Designing a minibinder against a YlbF family regulator

The starting design is a 77-residue minibinder that lays two helices against a YlbF family regulator from Anaerostipes sp. 992a. All structures and binding outcomes here come from computation, not measurement.

Target sequence: MTHRLIDSIKQSDYYRDYQECLKALKKKKDVYERFNQFRRQYYALTKDGQENFSEIEKLQQEYHALLVDTDVVEFMDAEDKVCAVMKDMYDTIAEGLEFDMDFMEG

Starting design: GLSPAQQGKLMKEKYTFINKRITKLLLELVYEEAAAAGGDEETAEEAEEEVEEIMEFGEEMEKVFEIMAVRFTMNNH

Here is the predicted structure of the unmutated complex.
């Protein structure tokens, strides 16, 4: 059952677009390596709800030329679509199985 | 209220919770089906393969929820 779900996701337009954008980004080896450096640093500054506003602004300024690269922008947009679809899928499953989520409402 | 980074963390916590519940339910179903099928060696091997697939999918989805939280923080900062 689980591998059939994964296969269905891999055949989707949104997953195919993600892989095409990733392939295009990887062809720019220096850009791809710098993008990974940016993401690791951004993750370290934001994980666990950390509020490192000044450090984040400095990081984004340092990487500004990278963050406007067309292949980077297109990849991030494609990645956001995959994440949104996965979010909606899990919300649908949780609603259909009637999970009690009241603890999340405060 | 909450800052974008704090909202991202709660979002990750929500989907991690849902993912763990789904994973647990899927594993219970695999074991129940294996028990109903009589428990011979071939049935047990098929169940172990299904368990591995379920665990791997759950691990990949945790990575997706990490990325989603980071992107939420970036997009709402």
């Amino acid at each position: 059952m689980t591998h059939r779900l994964i296969d269905s996701i891999k055949q989707s337009d949104y997953y195919r677009d993600y892989q095409e954008c990733l392939k295009a980004l990887k062809k720019k080896k220096d850009v791809y390596e710098r993008f990974n450096q940016f993401r690791r640093q951004y993750y370290a500054l934001t994980k666990d709800g950390q509020e490192n506003f000044s450090e984040i602004e400095k990081l984004q300024q340092e990487y500004h030329a990278l963050l406007v690269d067309t292949d980077v922008v297109e990849f991030m947009d494609a990645e956001d679509k995959v994440c949104a679809v996965m979010k909606d899928m899990y919300d649908t499953i949780a609603e259909g199985l009637e999970f009690d989520m009241d603890f999340m409402e405060g | 209220g909450l800052s974008p980074a704090q909202q991202g963390k709660l979002m990750k916590e929500k989907y991690t919770f849902i993912n763990k519940r789904i994973t647990k339910l899927l594993l219970e179903l695999v074991y129940e089906e294996a028990a109903a099928a009589g428990g011979d060696e071939e049935t047990a091997e098929e169940a172990e393969e299904e368990v591995e697939e379920i665990m791997e999918f759950g691990e990949e989805m945790e990575k997706v929820f990490e990325i989603m939280a980071v992107r939420f923080t970036m997009n709402n900062h």

The binder's first helix rests on the target around Tyr90, Asp91 and Phe99. Its second runs from the target's N-terminus past Cys83 to Tyr42. Edits always name binder residues, and each mutant is built from and compared with the working design, the best so far.

Problem: What do p.Val64Met, p.Phe65Arg and p.Arg71Phe do together in the second helix?

Solution: They are predicted to be strongly deleterious. No reliable pose emerges, so the cause is uncertain. The original residues supply packing on target Cys83, Met86 and Tyr90 and a salt bridge to target Asp80, and they stay.

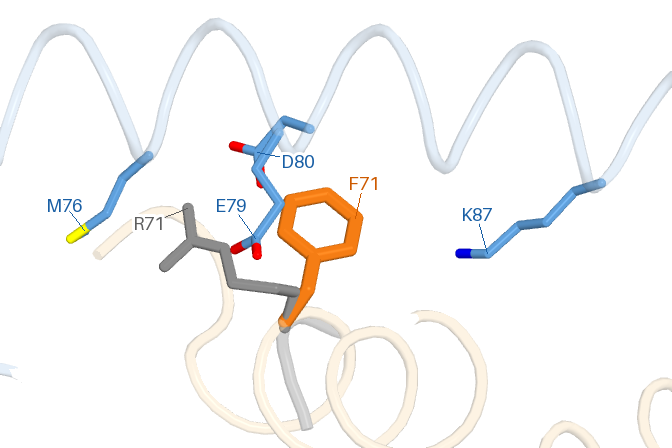
The p.Arg71Phe edit near target Met76, Glu79 and Asp80, with the old side chain gray, the new one orange and target residues blue. Here and below, any dashes link polar atoms that lie close in one sampled model; some don't hold up in repeat predictions, and the text doesn't count them.

Problem: How does a mutant with p.Gln6Leu, p.Leu26Ile and p.Val70Ala fare?

Solution: It ranks lower and is dropped. Leu6 only grazes the target and Ile26 gains target Met1, but Ala70 loses target Tyr42, keeping just Tyr43. A methyl group may be too small for this aromatic surface.

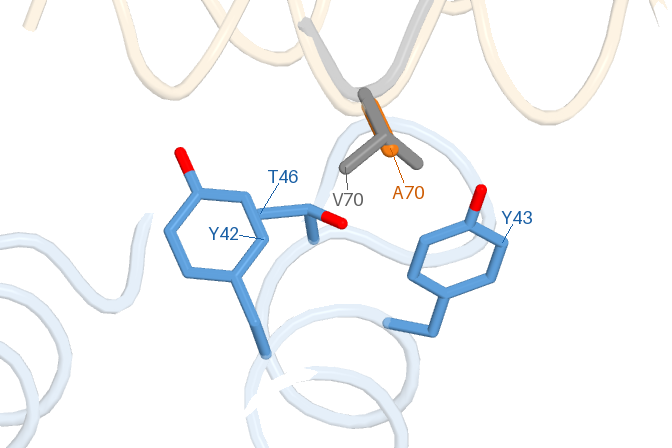
The p.Val70Ala edit beside target Tyr42 and Tyr43.

Problem: What follows from p.Phe17Tyr, p.Ile18Leu and p.Arg71Asn?

Solution: The set is predicted to be neutral and is not kept. Tyr17 adds target Met104, while Leu18 gives up target Tyr90 and Phe99. Asn71 trades the salt bridge for hydrogen bonds to target Glu79 and Asp80. Gains and losses may cancel.

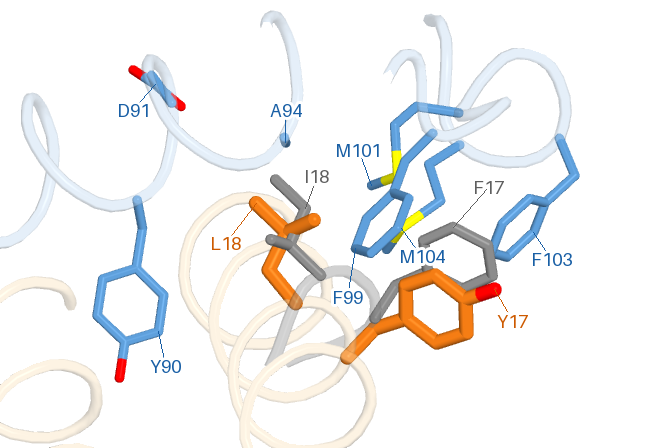
The p.Ile18Leu and p.Phe17Tyr edits near target Tyr90, Phe99, Met101 and Phe103.

Problem: What is the effect of p.Lys14Leu, p.Tyr15Leu and p.Met68Val?

Solution: Predicted affinity is far lower, with no dependable pose, and the mutant is discarded. Binder Lys14 and Tyr15 normally form a salt bridge and a hydrogen bond with target Asp91, which leucines cannot supply. Shortening Met68, which lies on target Cys83 and Lys87, could also contribute.

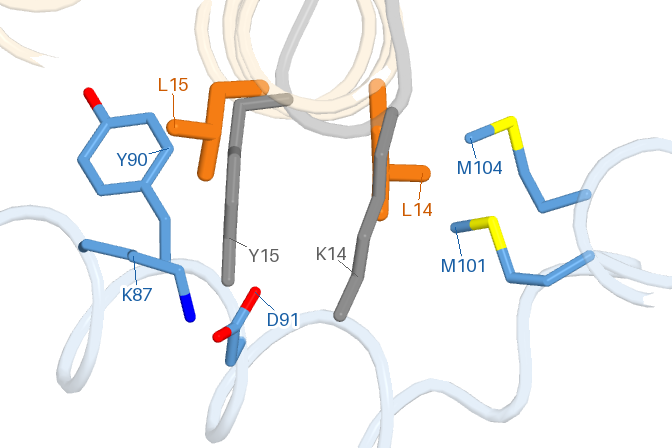
The p.Tyr15Leu and p.Lys14Leu edits near target Lys87, Tyr90 and Asp91.

Problem: What does p.Glu66Gln do alone?

Solution: Its rank is essentially unchanged, so Glu66 stays. Glutamine still lies against target Tyr43 but loses the hydrogen bond to it, suggesting that this bond matters little.

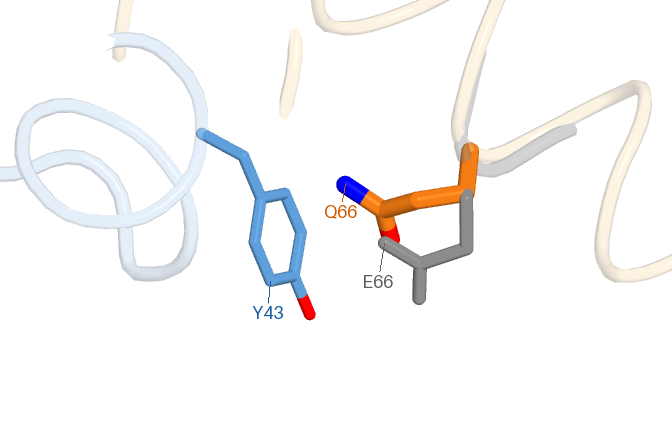
The p.Glu66Gln edit beside target Tyr43.

Problem: Where do p.Leu25Met, p.Glu53Arg and p.Ile67Ala leave the design?

Solution: It ranks about level, and none is adopted. Met25 reaches target Leu97 and Phe99, perhaps offsetting losses elsewhere: Arg53 drops the hydrogen bond to target His3, and Ala67 no longer reaches target Cys83.

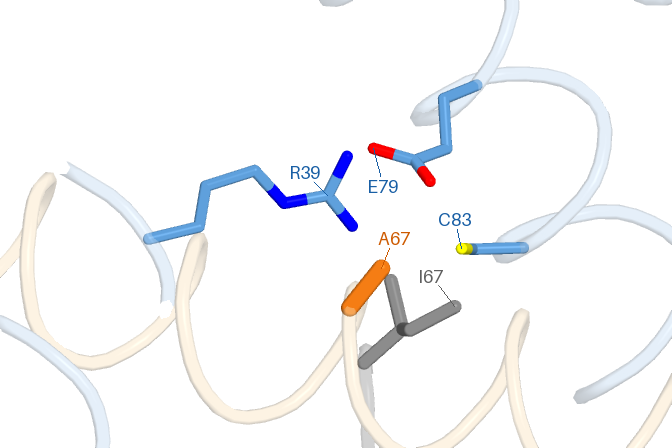
The p.Ile67Ala edit near target Glu79 and Cys83.

Problem: How does the pair p.Lys9Val and p.Val70Phe compare?

Solution: It is predicted to strengthen binding and becomes the working design. Val9 keeps target Asp48 but loses Gly49. Phe70 retains target Tyr42 and Tyr43 and adds Arg39. A ring plausibly covers this surface better than valine, although neither edit is tested alone.

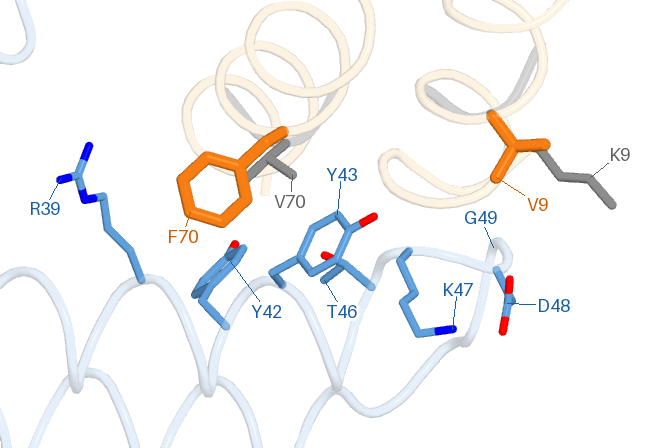
The p.Val70Phe and p.Lys9Val edits near target Arg39, Tyr42, Tyr43 and Asp48.

Problem: What comes of p.Glu53Lys, p.Phe65Lys and p.Phe70Tyr?

Solution: Predicted affinity is similar, and the working design stands. Lys53 touches target His3 without a hydrogen bond, Lys65 leaves target Tyr90, and Tyr70 holds target Arg39 and Tyr42. Either ring seems acceptable at position 70, and the contact from binder Phe65 appears dispensable here.

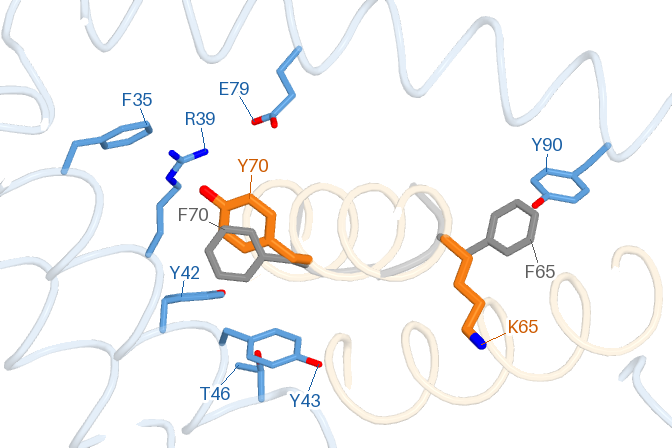
The p.Phe70Tyr and p.Phe65Lys edits near target Arg39, Tyr42 and Tyr90.

Problem: What happens with p.Thr73Val, late in the second helix?

Solution: The edit is predicted to be neutral and is left out. Valine has nearly threonine's shape and meets target Thr46 just as before, so the hydroxyl seems unnecessary in this design.

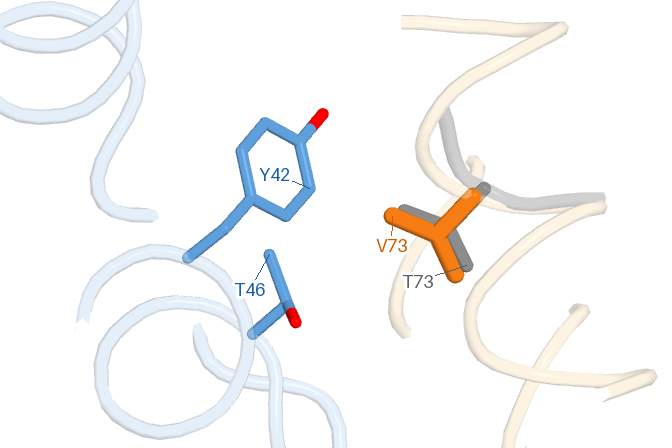
The p.Thr73Val edit beside target Tyr42 and Thr46.

Problem: How do p.Asn19Tyr and p.Phe70Arg affect the design?

Solution: They are predicted to weaken binding greatly, leave no credible pose, and are rejected. The bulky tyrosine replaces an asparagine that hydrogen-bonds to target Tyr90, while Arg70 would put a positive charge near target Arg39. Either could be responsible.

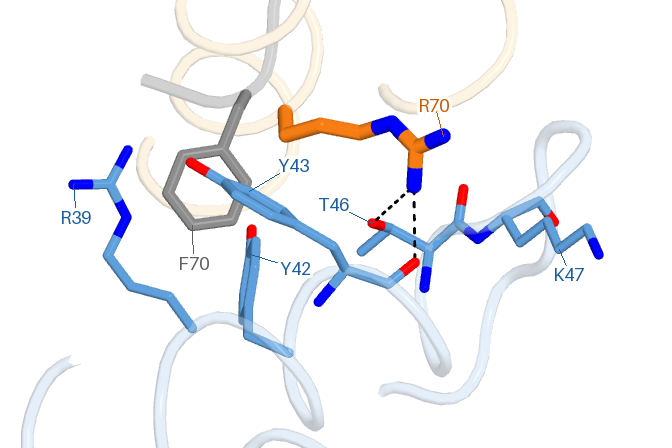
The p.Phe70Arg edit near target Arg39, Tyr42 and Tyr43.

Problem: What does p.Arg71His do alone?

Solution: It is predicted to be beneficial and joins the working design. Histidine gives up the salt bridge to target Asp80, but lies against target Met76, Glu79 and Asp80 and hydrogen-bonds to Glu79. Neighbouring binder Phe70 shifts from target Tyr43 to Phe38 and Met76. The compact polar ring may let the helix seat more snugly.

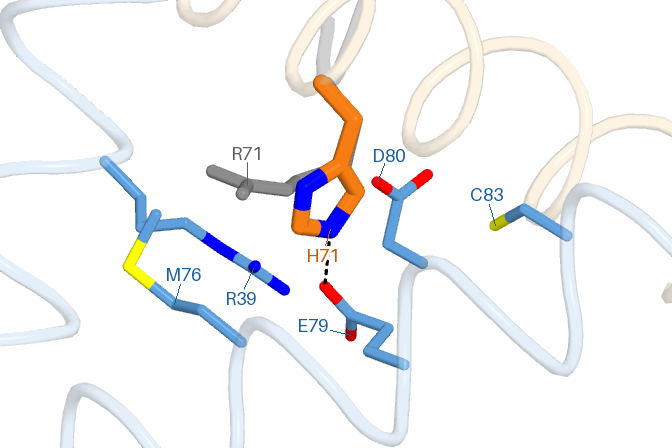
The p.Arg71His edit among target Met76, Glu79 and Asp80.

Problem: What results from p.Ile54Thr with p.His71Asn?

Solution: This mutant ranks worse and is set aside. Thr54 adds a hydrogen bond to target Thr2. Asn71 bonds to target Glu79 and Asp80 but lacks histidine's packing, and binder Lys14 loses its salt bridge. The extra hydrogen bonds apparently fail to compensate.

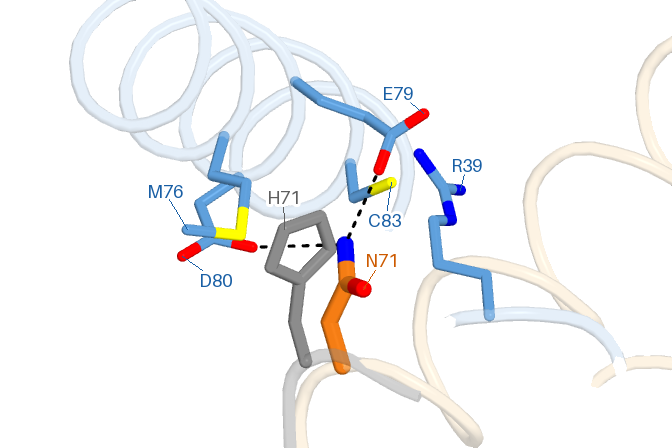
The p.His71Asn edit among target Met76, Glu79 and Asp80.

Problem: How do p.Phe17Tyr, p.Glu53Val and p.His77Phe perform together?

Solution: Predicted affinity is higher, and all are carried forward. Tyr17 keeps target Met101 and Phe103. Val53 exchanges a hydrogen bond to target His3 for packing on both Thr2 and His3. The terminal Phe77 keeps target Phe53 and Ile56, a nonpolar patch that may prefer it to histidine. Binder Thr73 also gains hydrogen bonds to target Tyr42, and no single edit can be credited.

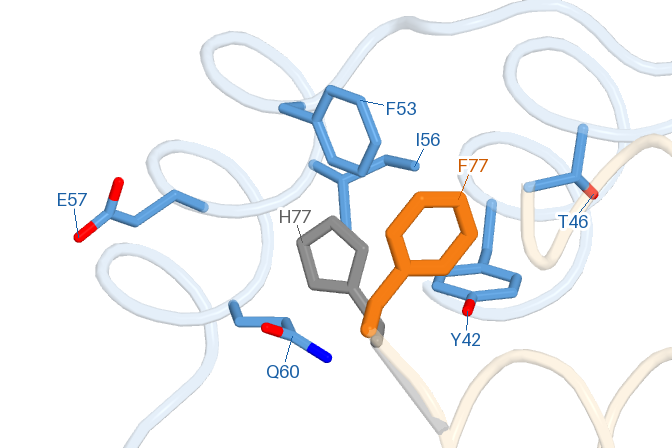
The p.His77Phe edit beside target Phe53 and Ile56.

Problem: What is the effect of p.Ile22Val in the first helix?

Solution: It ranks much the same, so Ile22 remains. The shorter valine keeps target Phe99 but loses Tyr90 and Ile93. The contacts do not explain why this costs so little.

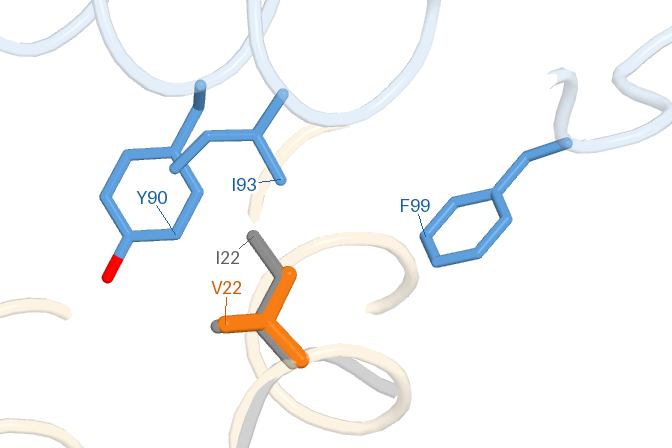
The p.Ile22Val edit near target Tyr90, Ile93 and Phe99.

Problem: What does p.Leu25Ile do in the same helix?

Solution: The change is predicted to be neutral and is not retained. Leucine only brushes target Leu97, whereas isoleucine rests on target Phe99. This peripheral position seems tolerant of different nonpolar shapes.

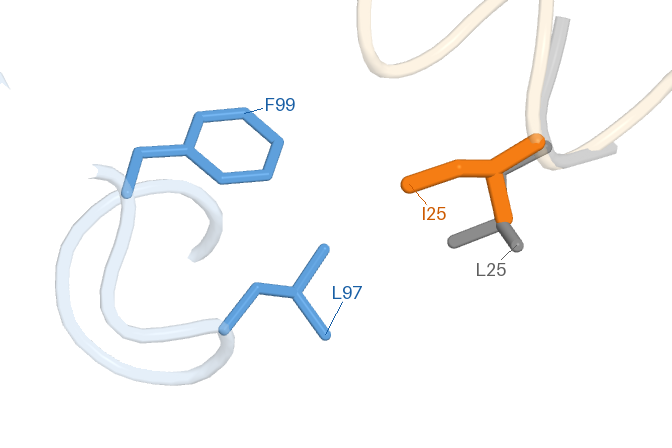
The p.Leu25Ile edit near target Leu97 and Phe99.

Problem: How does a mutant with p.Ser3Ile, p.Lys14Ile and p.Phe70Lys fare?

Solution: It ranks far lower, with no trustworthy pose, and is discarded. Ile3 brings a nonpolar group toward target Glu51, and Ile14 cannot pair with target Asp91. Lys70 replaces a well-packed ring with a positive charge near target Arg39. Their separate effects are unknown.

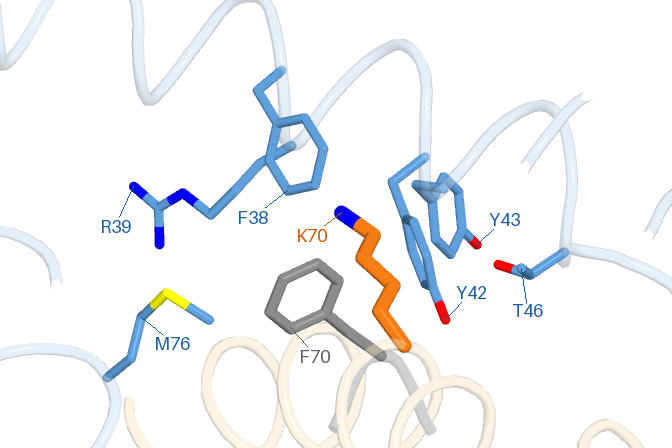
The p.Phe70Lys edit near target Phe38, Arg39, Tyr42 and Met76.

The best design overall carries p.Lys9Val, p.Phe17Tyr, p.Glu53Val, p.Val70Phe, p.Arg71His and p.His77Phe. It ranks far higher than the start, and its interface is predicted with confidence.

Final design: GLSPAQQGVLMKEKYTYINKRITKLLLELVYEEAAAAGGDEETAEEAEEEVEVIMEFGEEMEKVFEIMAFHFTMNNF

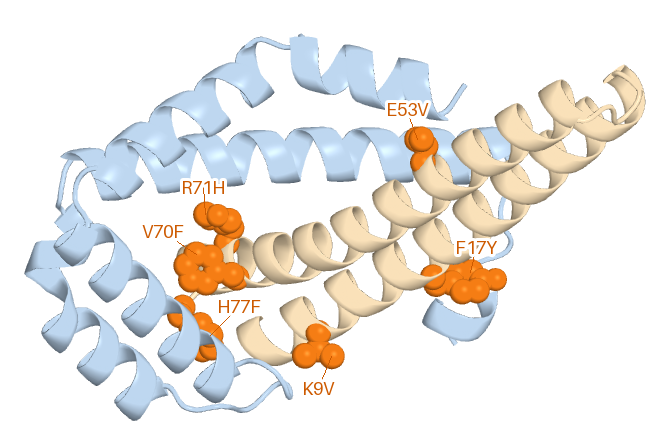
The whole final complex, with the target pale blue, the binder pale orange and the side chains that differ from the start as orange spheres.

The predictions favor broad nonpolar packing with a few well-placed polar groups. On the binder's second helix, they favor an aromatic ring at position 70, against target Phe38, Arg39, Tyr42 and Met76, and histidine at 71, against target Glu79 and Asp80. The latter is the only gain traced to a single edit. Binder Phe57, Met61, Val64 and Met68 extend the nonpolar face, while Val53 and Phe77, introduced in the same mutant, cover sites toward either end.

On the first helix, the favored designs keep binder Lys14 and Tyr15 for target Asp91, Asn19 for target Tyr90, and nonpolar residues at 18 and 22 near target Phe99. Binder positions 25 and 66 appear more forgiving.

The predictions argue against alanine or a positive charge at binder position 70, and against nonpolar replacements for Lys14, though these were tried only alongside other edits. Extra hydrogen bonds do not reliably raise predicted affinity, especially when they come at the expense of packing.